The starting design is a nanobody (VHH) that finds no well-defined position when modeled against its target, an SH3b domain-containing protein from Streptosporangiaceae. All complexes here are computed, and the binding outcomes are predicted from them rather than measured.

Target sequence: MRLSSKTVGALALGGALAASLLSAPAASAAALPGCPAPRTANVDDGTGVMRGSFNLKTAPYAACGNVAKLHRGQVLYFHCWTRNRYGKHWVFARVKGTGTYGWMSLDNLTSIKNSRLTFCPGEDHRRG

Starting nanobody: EVQLVESGGGVVQPGGSLRLSCAASGFILNYQAMSWVRQAPGKGPEWVSYIIDVMGIIRYADSVKGRFTISRDNSKNTLYLQMNSLRPEDTALYYCAKPKGIDEGSTFDLSSQGTLVTVSS

Computed backbone of the complex, before any changes:
């Protein structure tokens, strides 16, 4: 079963996007030591809805890398929560209708259902 | 913009090995469930394996367990399928895919064009 049989056009955009990727893999604001994330597990059965347009992140911090831009009304299936070093709650989740995972701030979510704020198992394993 | 490009297919004797590669661009591979799928001549697609690296999840079809290994290299944003102890019934077009969900019957947002693996004497 195939939805799309081919990659889009093979050839990339006119170089601007490629130049950005080449010039700045670390340009995302000194991402090296500041983007820790706990180990994740599917232990929270909750869901939430994007209240606006925000980026799904590679770690539970706004300054870290982007996985995907999400839009108001998209539904997230929660997996587990963490409290980042600023005391903010972030959830590791899968975007409904996709196989895409990442971190989203509680501040960016509405219509939360069936969540018990179950924490990710790696609080004591974040470093290792 | 978003691409999957696979390589590594070919003709091999029964009992032989091949390694397939699938390079991804336009998205971060390990934050995405990724699948290998094969389609034998005259048959429908058959799910082979998937990985959800950020969740530490790997699954295999029963027909390939113990012989095939899915893996990835973050630094190259590339997915692999190591195929050992190949049999004639493994002959198929193999492709990697970015599924819309995580169940075995999921449809795909994107798939590579495919690389032919032929296992024959």
């Amino acid at each position: 079963m195939r939805l799309s049989s081919k990659t889009v056009g093979a050839l990339a955009l006119g170089g601007a996007l490629a130049a950005s990727l080449l010039s700045a893999p670390a340009a995302s604001a000194a991402a090296l030591p500041g983007c820790p994330a706990p180990r994740t597990a599917n232990v929270d059965d909750g869901t939430g809805v994007m209240r606006g347009s925000f980026n799904l992140k590679t770690a539970p911090y706004a300054a870290c890398g982007n996985v995907a831009k999400l839009h108001r009304g998209q539904v997230l299936y929660f997996h587990c929560w963490t409290r980042n070093r600023y005391g903010k709650h972030w959830v590791f989740a899968r975007v409904k209708g996709t196989g895409t995972y990442g971190w989203m701030s509680l501040d960016n979510l509405t219509s939360i259902k069936n969540s018990r704020l179950t924490f990710c198992p790696g609080e004591d394993h974040r470093r290792g | 913009e978003v691409q999957l490009v696979e390589s590594g297919g070919g003709v091999v004797q029964p009992g032989g090995s091949l390694r397939l590669s699938c390079a991804a661009s336009g998205f971060i591979l390990n934050y995405q469930a990724m699948s290998w799928v094969r389609q034998a001549p005259g048959k429908g697609p058959e799910w082979v394996s998937y990985i959800i690296d950020v969740m530490g999840i790997i699954r295999y079809a029963d027909s390939v367990k113990g012989r095939f290994t899915i893996s990835r290299d973050n630094s190259k944003n590339t997915l692999y399928l190591q195929m050992n102890s190949l049999r004639p019934e493994d002959t198929a077009l193999y492709y990697c895919a970015k599924p819309k969900g995580i169940d075995e019957g999921s449809t795909f947002d994107l798939s590579s064009q495919g690389t032919l693996v032929t296992v024959s004497s």

Numbering runs sequentially along each chain, without an antibody scheme.

I28L, in CDR1, is a better predicted binder than the start and becomes the working design. The nanobody now takes a defined position, with Leu28 grazing target loop residues Thr58 and Asn66. Leucine branches farther from the backbone than isoleucine and may fit more easily, though such light contact hardly explains the gain.

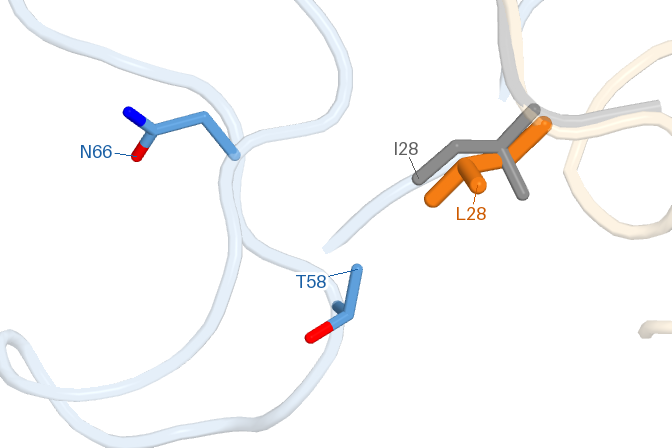
I28L beside target Thr58 and Asn66, with the old side chain gray, the new one orange and target residues blue. In every panel, a dashed line is a polar contact in that particular model; the text follows the consensus of the predictions, so the two can differ.

With I52F, in CDR2, predicted affinity decreases sharply. Ile52 rests against Tyr101 on a target strand, whereas the mutant cannot be placed reliably. The phenyl ring is probably too bulky for this spot, and Ile52 stays.

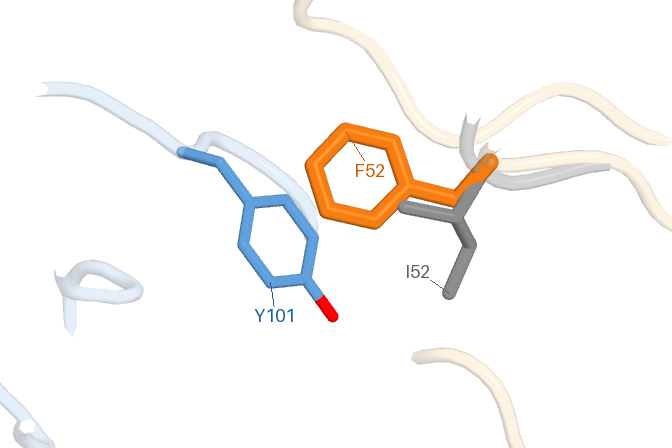
I52F laid onto the earlier design's pose, with target Tyr101.

The CDR3 mutant I102P is far superior by the score and is carried forward. Ile102 lies against target Arg94 and Tyr101; Pro102 keeps only Arg94. The nanobody shifts, losing a hydrogen bond from its Val54 backbone to target Thr40 and contact between its Met55 and target Asn42. These losses do not explain a gain, but proline may hold the loop in a favorable shape.

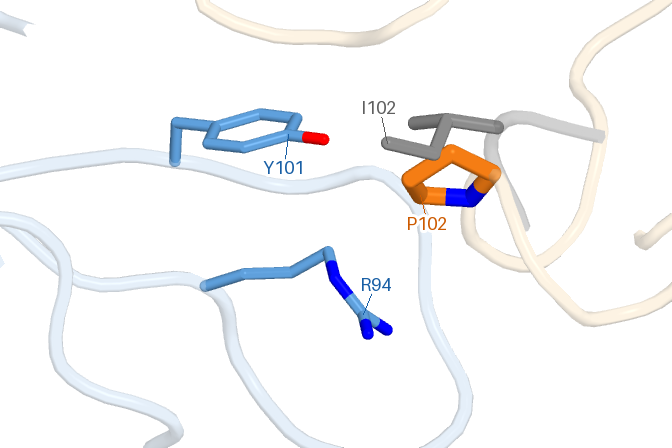
I102P near target Arg94 and Tyr101, with the old binder laid onto the new pose.

K98H, at the base of CDR3, gives a much poorer predicted binder and is dropped. Lys98 only brushes target Thr100, yet with histidine the complex becomes uncertain. So faint a contact is an unlikely cause; the ring may instead disturb the loop's footing.

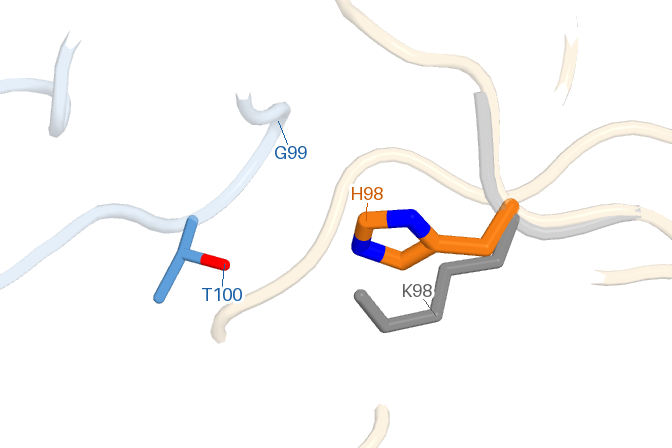
K98H on the earlier design's pose, with target Gly99 and Thr100.

D103L, farther along CDR3, leaves predicted affinity about the same, so Asp103 is retained. The aspartate makes marginal contact with target Arg94, and leucine finds no consistent partner. As the nanobody moves, its Val54 backbone regains the bond to target Thr40 while its Gln32 loses a hydrogen bond to the target Gly99 backbone, possibly an even trade.

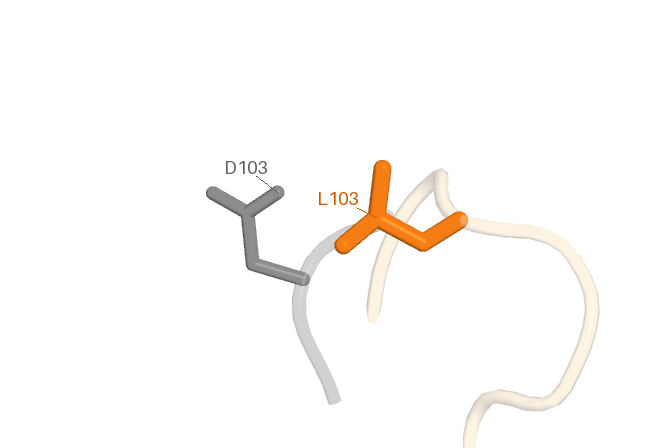
D103L with the old binder laid onto the new pose and no target residue close enough to draw.

Y31L, in CDR1, is far inferior by the score. Tyr31 lies against target Thr58 and Val67, hydrogen-bonds to the Thr58 backbone, and pairs its own backbone with that of target Tyr101. The leucine mutant has no dependable placement, suggesting that a smaller hydrophobic group cannot replace the ring. Tyr31 stays.

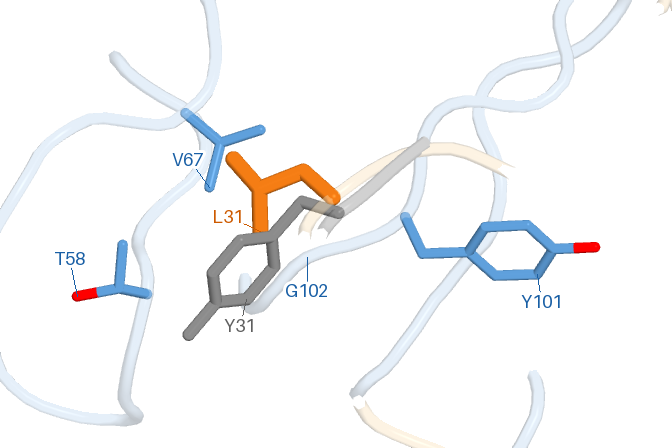
Y31L on the earlier design's pose, with target Thr58, Val67, Tyr101 and Gly102.

For M55S, in CDR2, predicted affinity decreases greatly. Met55 nestles among target Ala41 and the strand residues His79, Phe92 and Tyr101. Serine merely skims those rings and target Thr40, and the nanobody shifts. This aromatic patch appears to need a longer, less polar side chain, and the mutation is discarded.

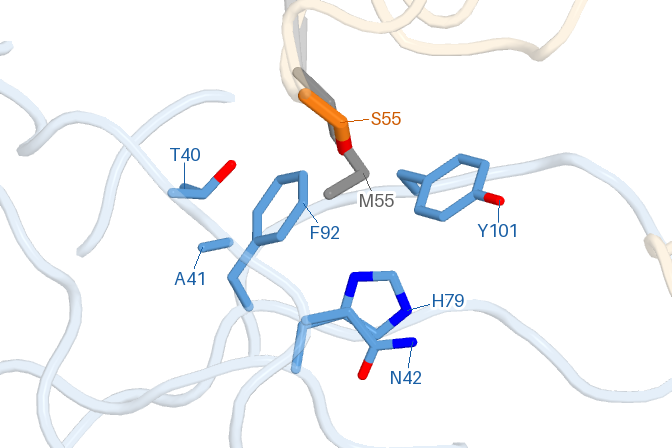
M55S among target Thr40, Ala41, Asn42, His79, Phe92 and Tyr101.

M55E is a poorer predicted binder than the working design. Glutamate still reaches target Phe92 and Tyr101 and hydrogen-bonds to His79, but loses methionine's contact with Ala41. Its length may be why it suffers less than serine, while burying a charge probably costs more than the bond returns. Met55 is kept.

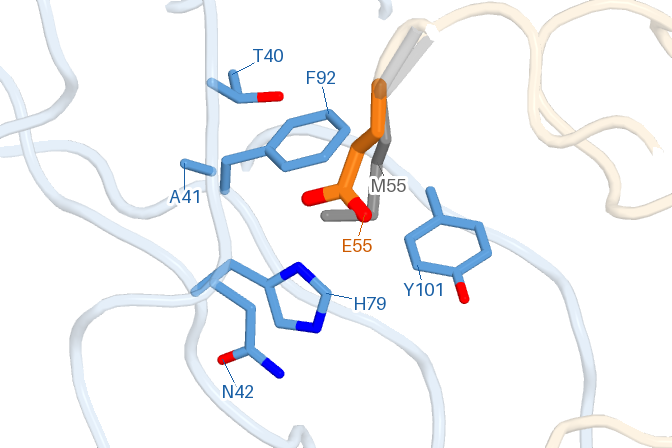
M55E near target Ala41, His79, Phe92 and Tyr101, with the old binder laid onto the new pose.

Y31Q brings a large decrease in predicted affinity and is set aside. No reliable complex emerges. Glutamine can donate a hydrogen bond as tyrosine does, but it presumably lacks the broad face needed to cover target Thr58 and Val67.

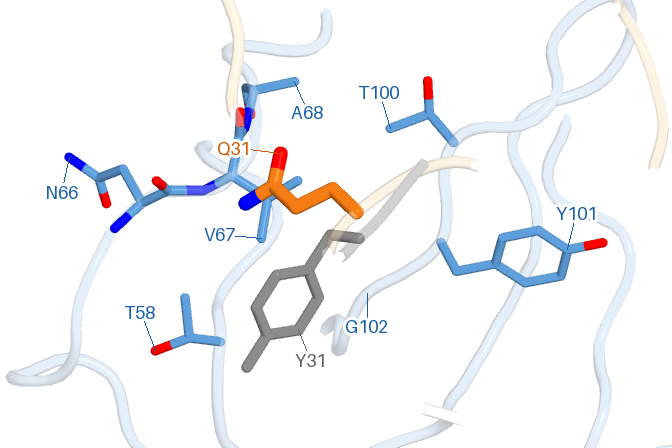
Y31Q on the earlier design's pose, with target residues including Thr58, Val67 and Tyr101.

K98T is level with the working design by the score and is not adopted. Threonine gives up lysine's faint contact with target Thr100, while the binder's Val54 backbone recovers its bond to target Thr40. Lysine's charge thus seems dispensable, which points to shape or bulk as the trouble with histidine.

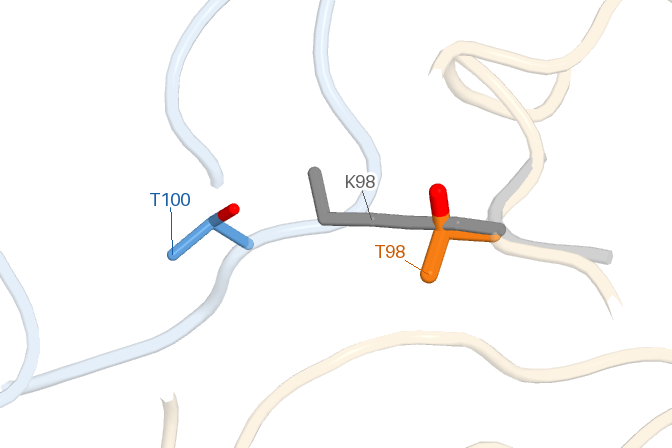
K98T beside target Thr100.

With P99M, in CDR3, predicted affinity increases, and this mutant becomes the working design. Pro99 sits at the edge of contact with target loop residues Thr98 and Gly99. In a shifted pose, Met99 forms a backbone-to-backbone hydrogen bond with that glycine. Proline has no amide hydrogen and restricts the chain, so the benefit may owe more to its removal than to the methionine side chain.

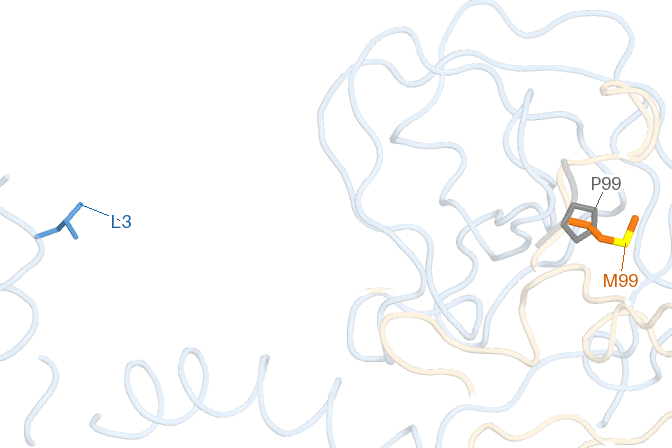
P99M with target Leu3.

E104P, also in CDR3, is superior by the score and joins the working design. Glu104 leans on target Gly97, while Pro104 has no lasting contact. The nanobody resettles: its Tyr31 now packs against target Tyr101, and its Lys100 replaces its Gly101 as the backbone partner of target Thr98. A salt bridge between binder Asp103 and target Arg94 is lost. Proline probably acts indirectly, by shaping the loop.

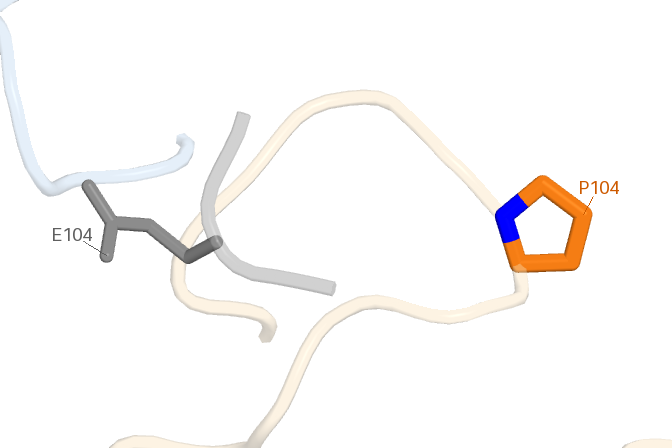
E104P with the old binder laid onto the new pose and no target residue near enough to draw.

Y31F makes no appreciable difference to predicted affinity, and the working design keeps tyrosine. Phenylalanine loses the hydrogen bond to target Thr58 but preserves the packing against Thr58, Val67 and Tyr101 and the backbone pairing with Tyr101. Binder Met55 also picks up target Asn42. The ring seems to matter much more than its hydroxyl.

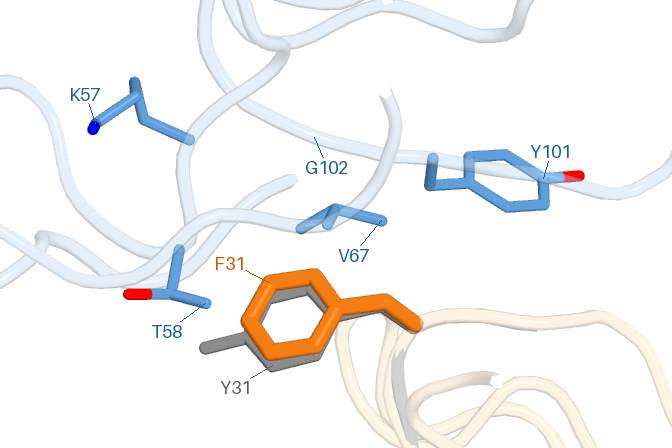
Y31F near target Thr58, Val67 and Tyr101, with the old binder laid onto the new pose.

The Y31E mutant is a far poorer predicted binder and is rejected. Its position on the target is unresolved, plausibly because a flexible, charged side chain cannot reproduce the ring's packing against target Thr58, Val67 and Tyr101.

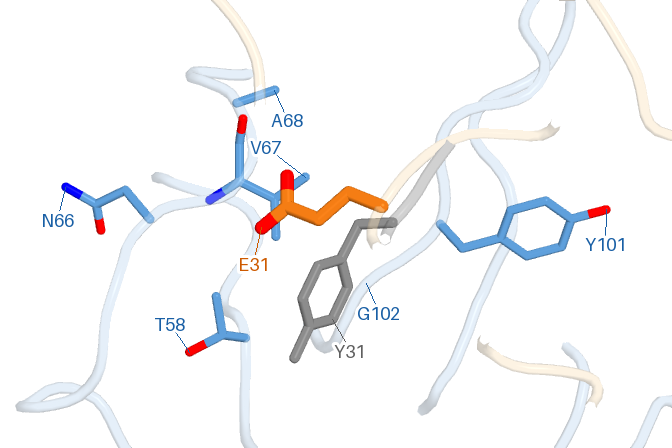
Y31E on the earlier design's pose, with target residues including Thr58, Val67 and Tyr101.

Y31I is greatly inferior by the score, leaving Tyr31 in place. Again the model cannot seat the nanobody with confidence. Like leucine, isoleucine is hydrophobic but not flat, which supports the idea that the surface around target Val67 favors an aromatic ring.

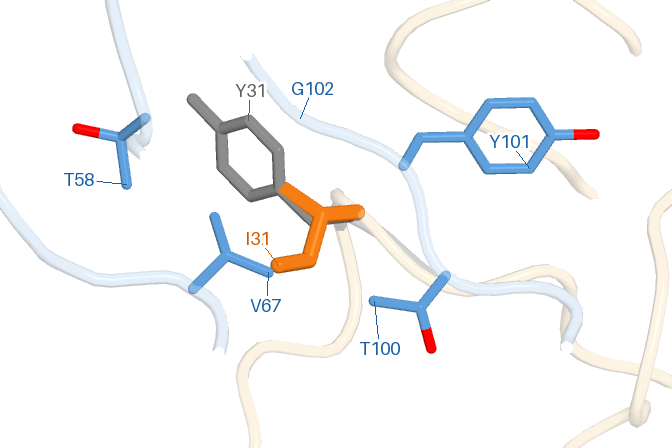
Y31I on the earlier design's pose, with target Thr58, Val67, Thr100, Tyr101 and Gly102.

The best design overall is I28L/P99M/I102P/E104P, a far better predicted binder than the start, with a confidently modeled interface.

Final nanobody: EVQLVESGGGVVQPGGSLRLSCAASGFLLNYQAMSWVRQAPGKGPEWVSYIIDVMGIIRYADSVKGRFTISRDNSKNTLYLQMNSLRPEDTALYYCAKMKGPDPGSTFDLSSQGTLVTVSS

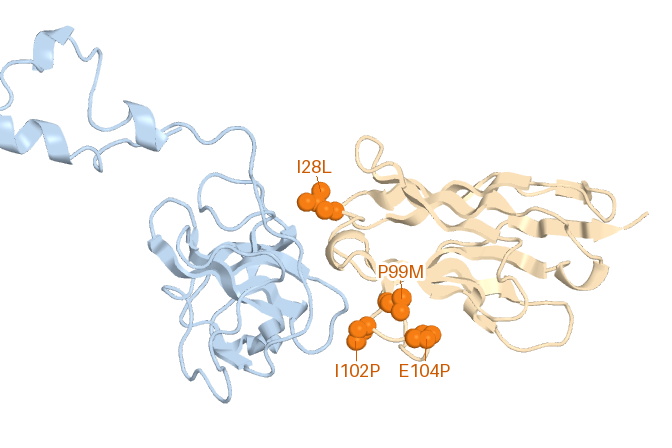
The whole final complex, with the target pale blue, the binder pale orange and side chains that differ from the start as orange spheres.

Against this target, the predictions favor nonpolar packing around its Tyr101. In CDR1, that means tyrosine or phenylalanine at position 31 to cover target Thr58, Val67 and Tyr101, with Leu28 also against Val67. In CDR2, Ile52 and Val54 meet target Tyr101, with Val54 also touching Phe92 and bonding through its backbone to Thr40. Position 55 does best with long, uncharged methionine across target Ala41, His79, Phe92 and Tyr101.

They also favor hydrogen bonds along the target loop from Thr98 to Thr100, supplied by the binder's Gln32 side chain and the backbones of Ala33, Met99 and Lys100. Proline suits binder position 102, against target Arg94, and position 104, but is less favorable at 99, where the backbone can pair with the target. Thr98 and Leu103 in the binder are tolerated without benefit. The predictions disfavor a nonaromatic residue at 31, serine or glutamate at 55, phenylalanine at 52 and histidine at 98.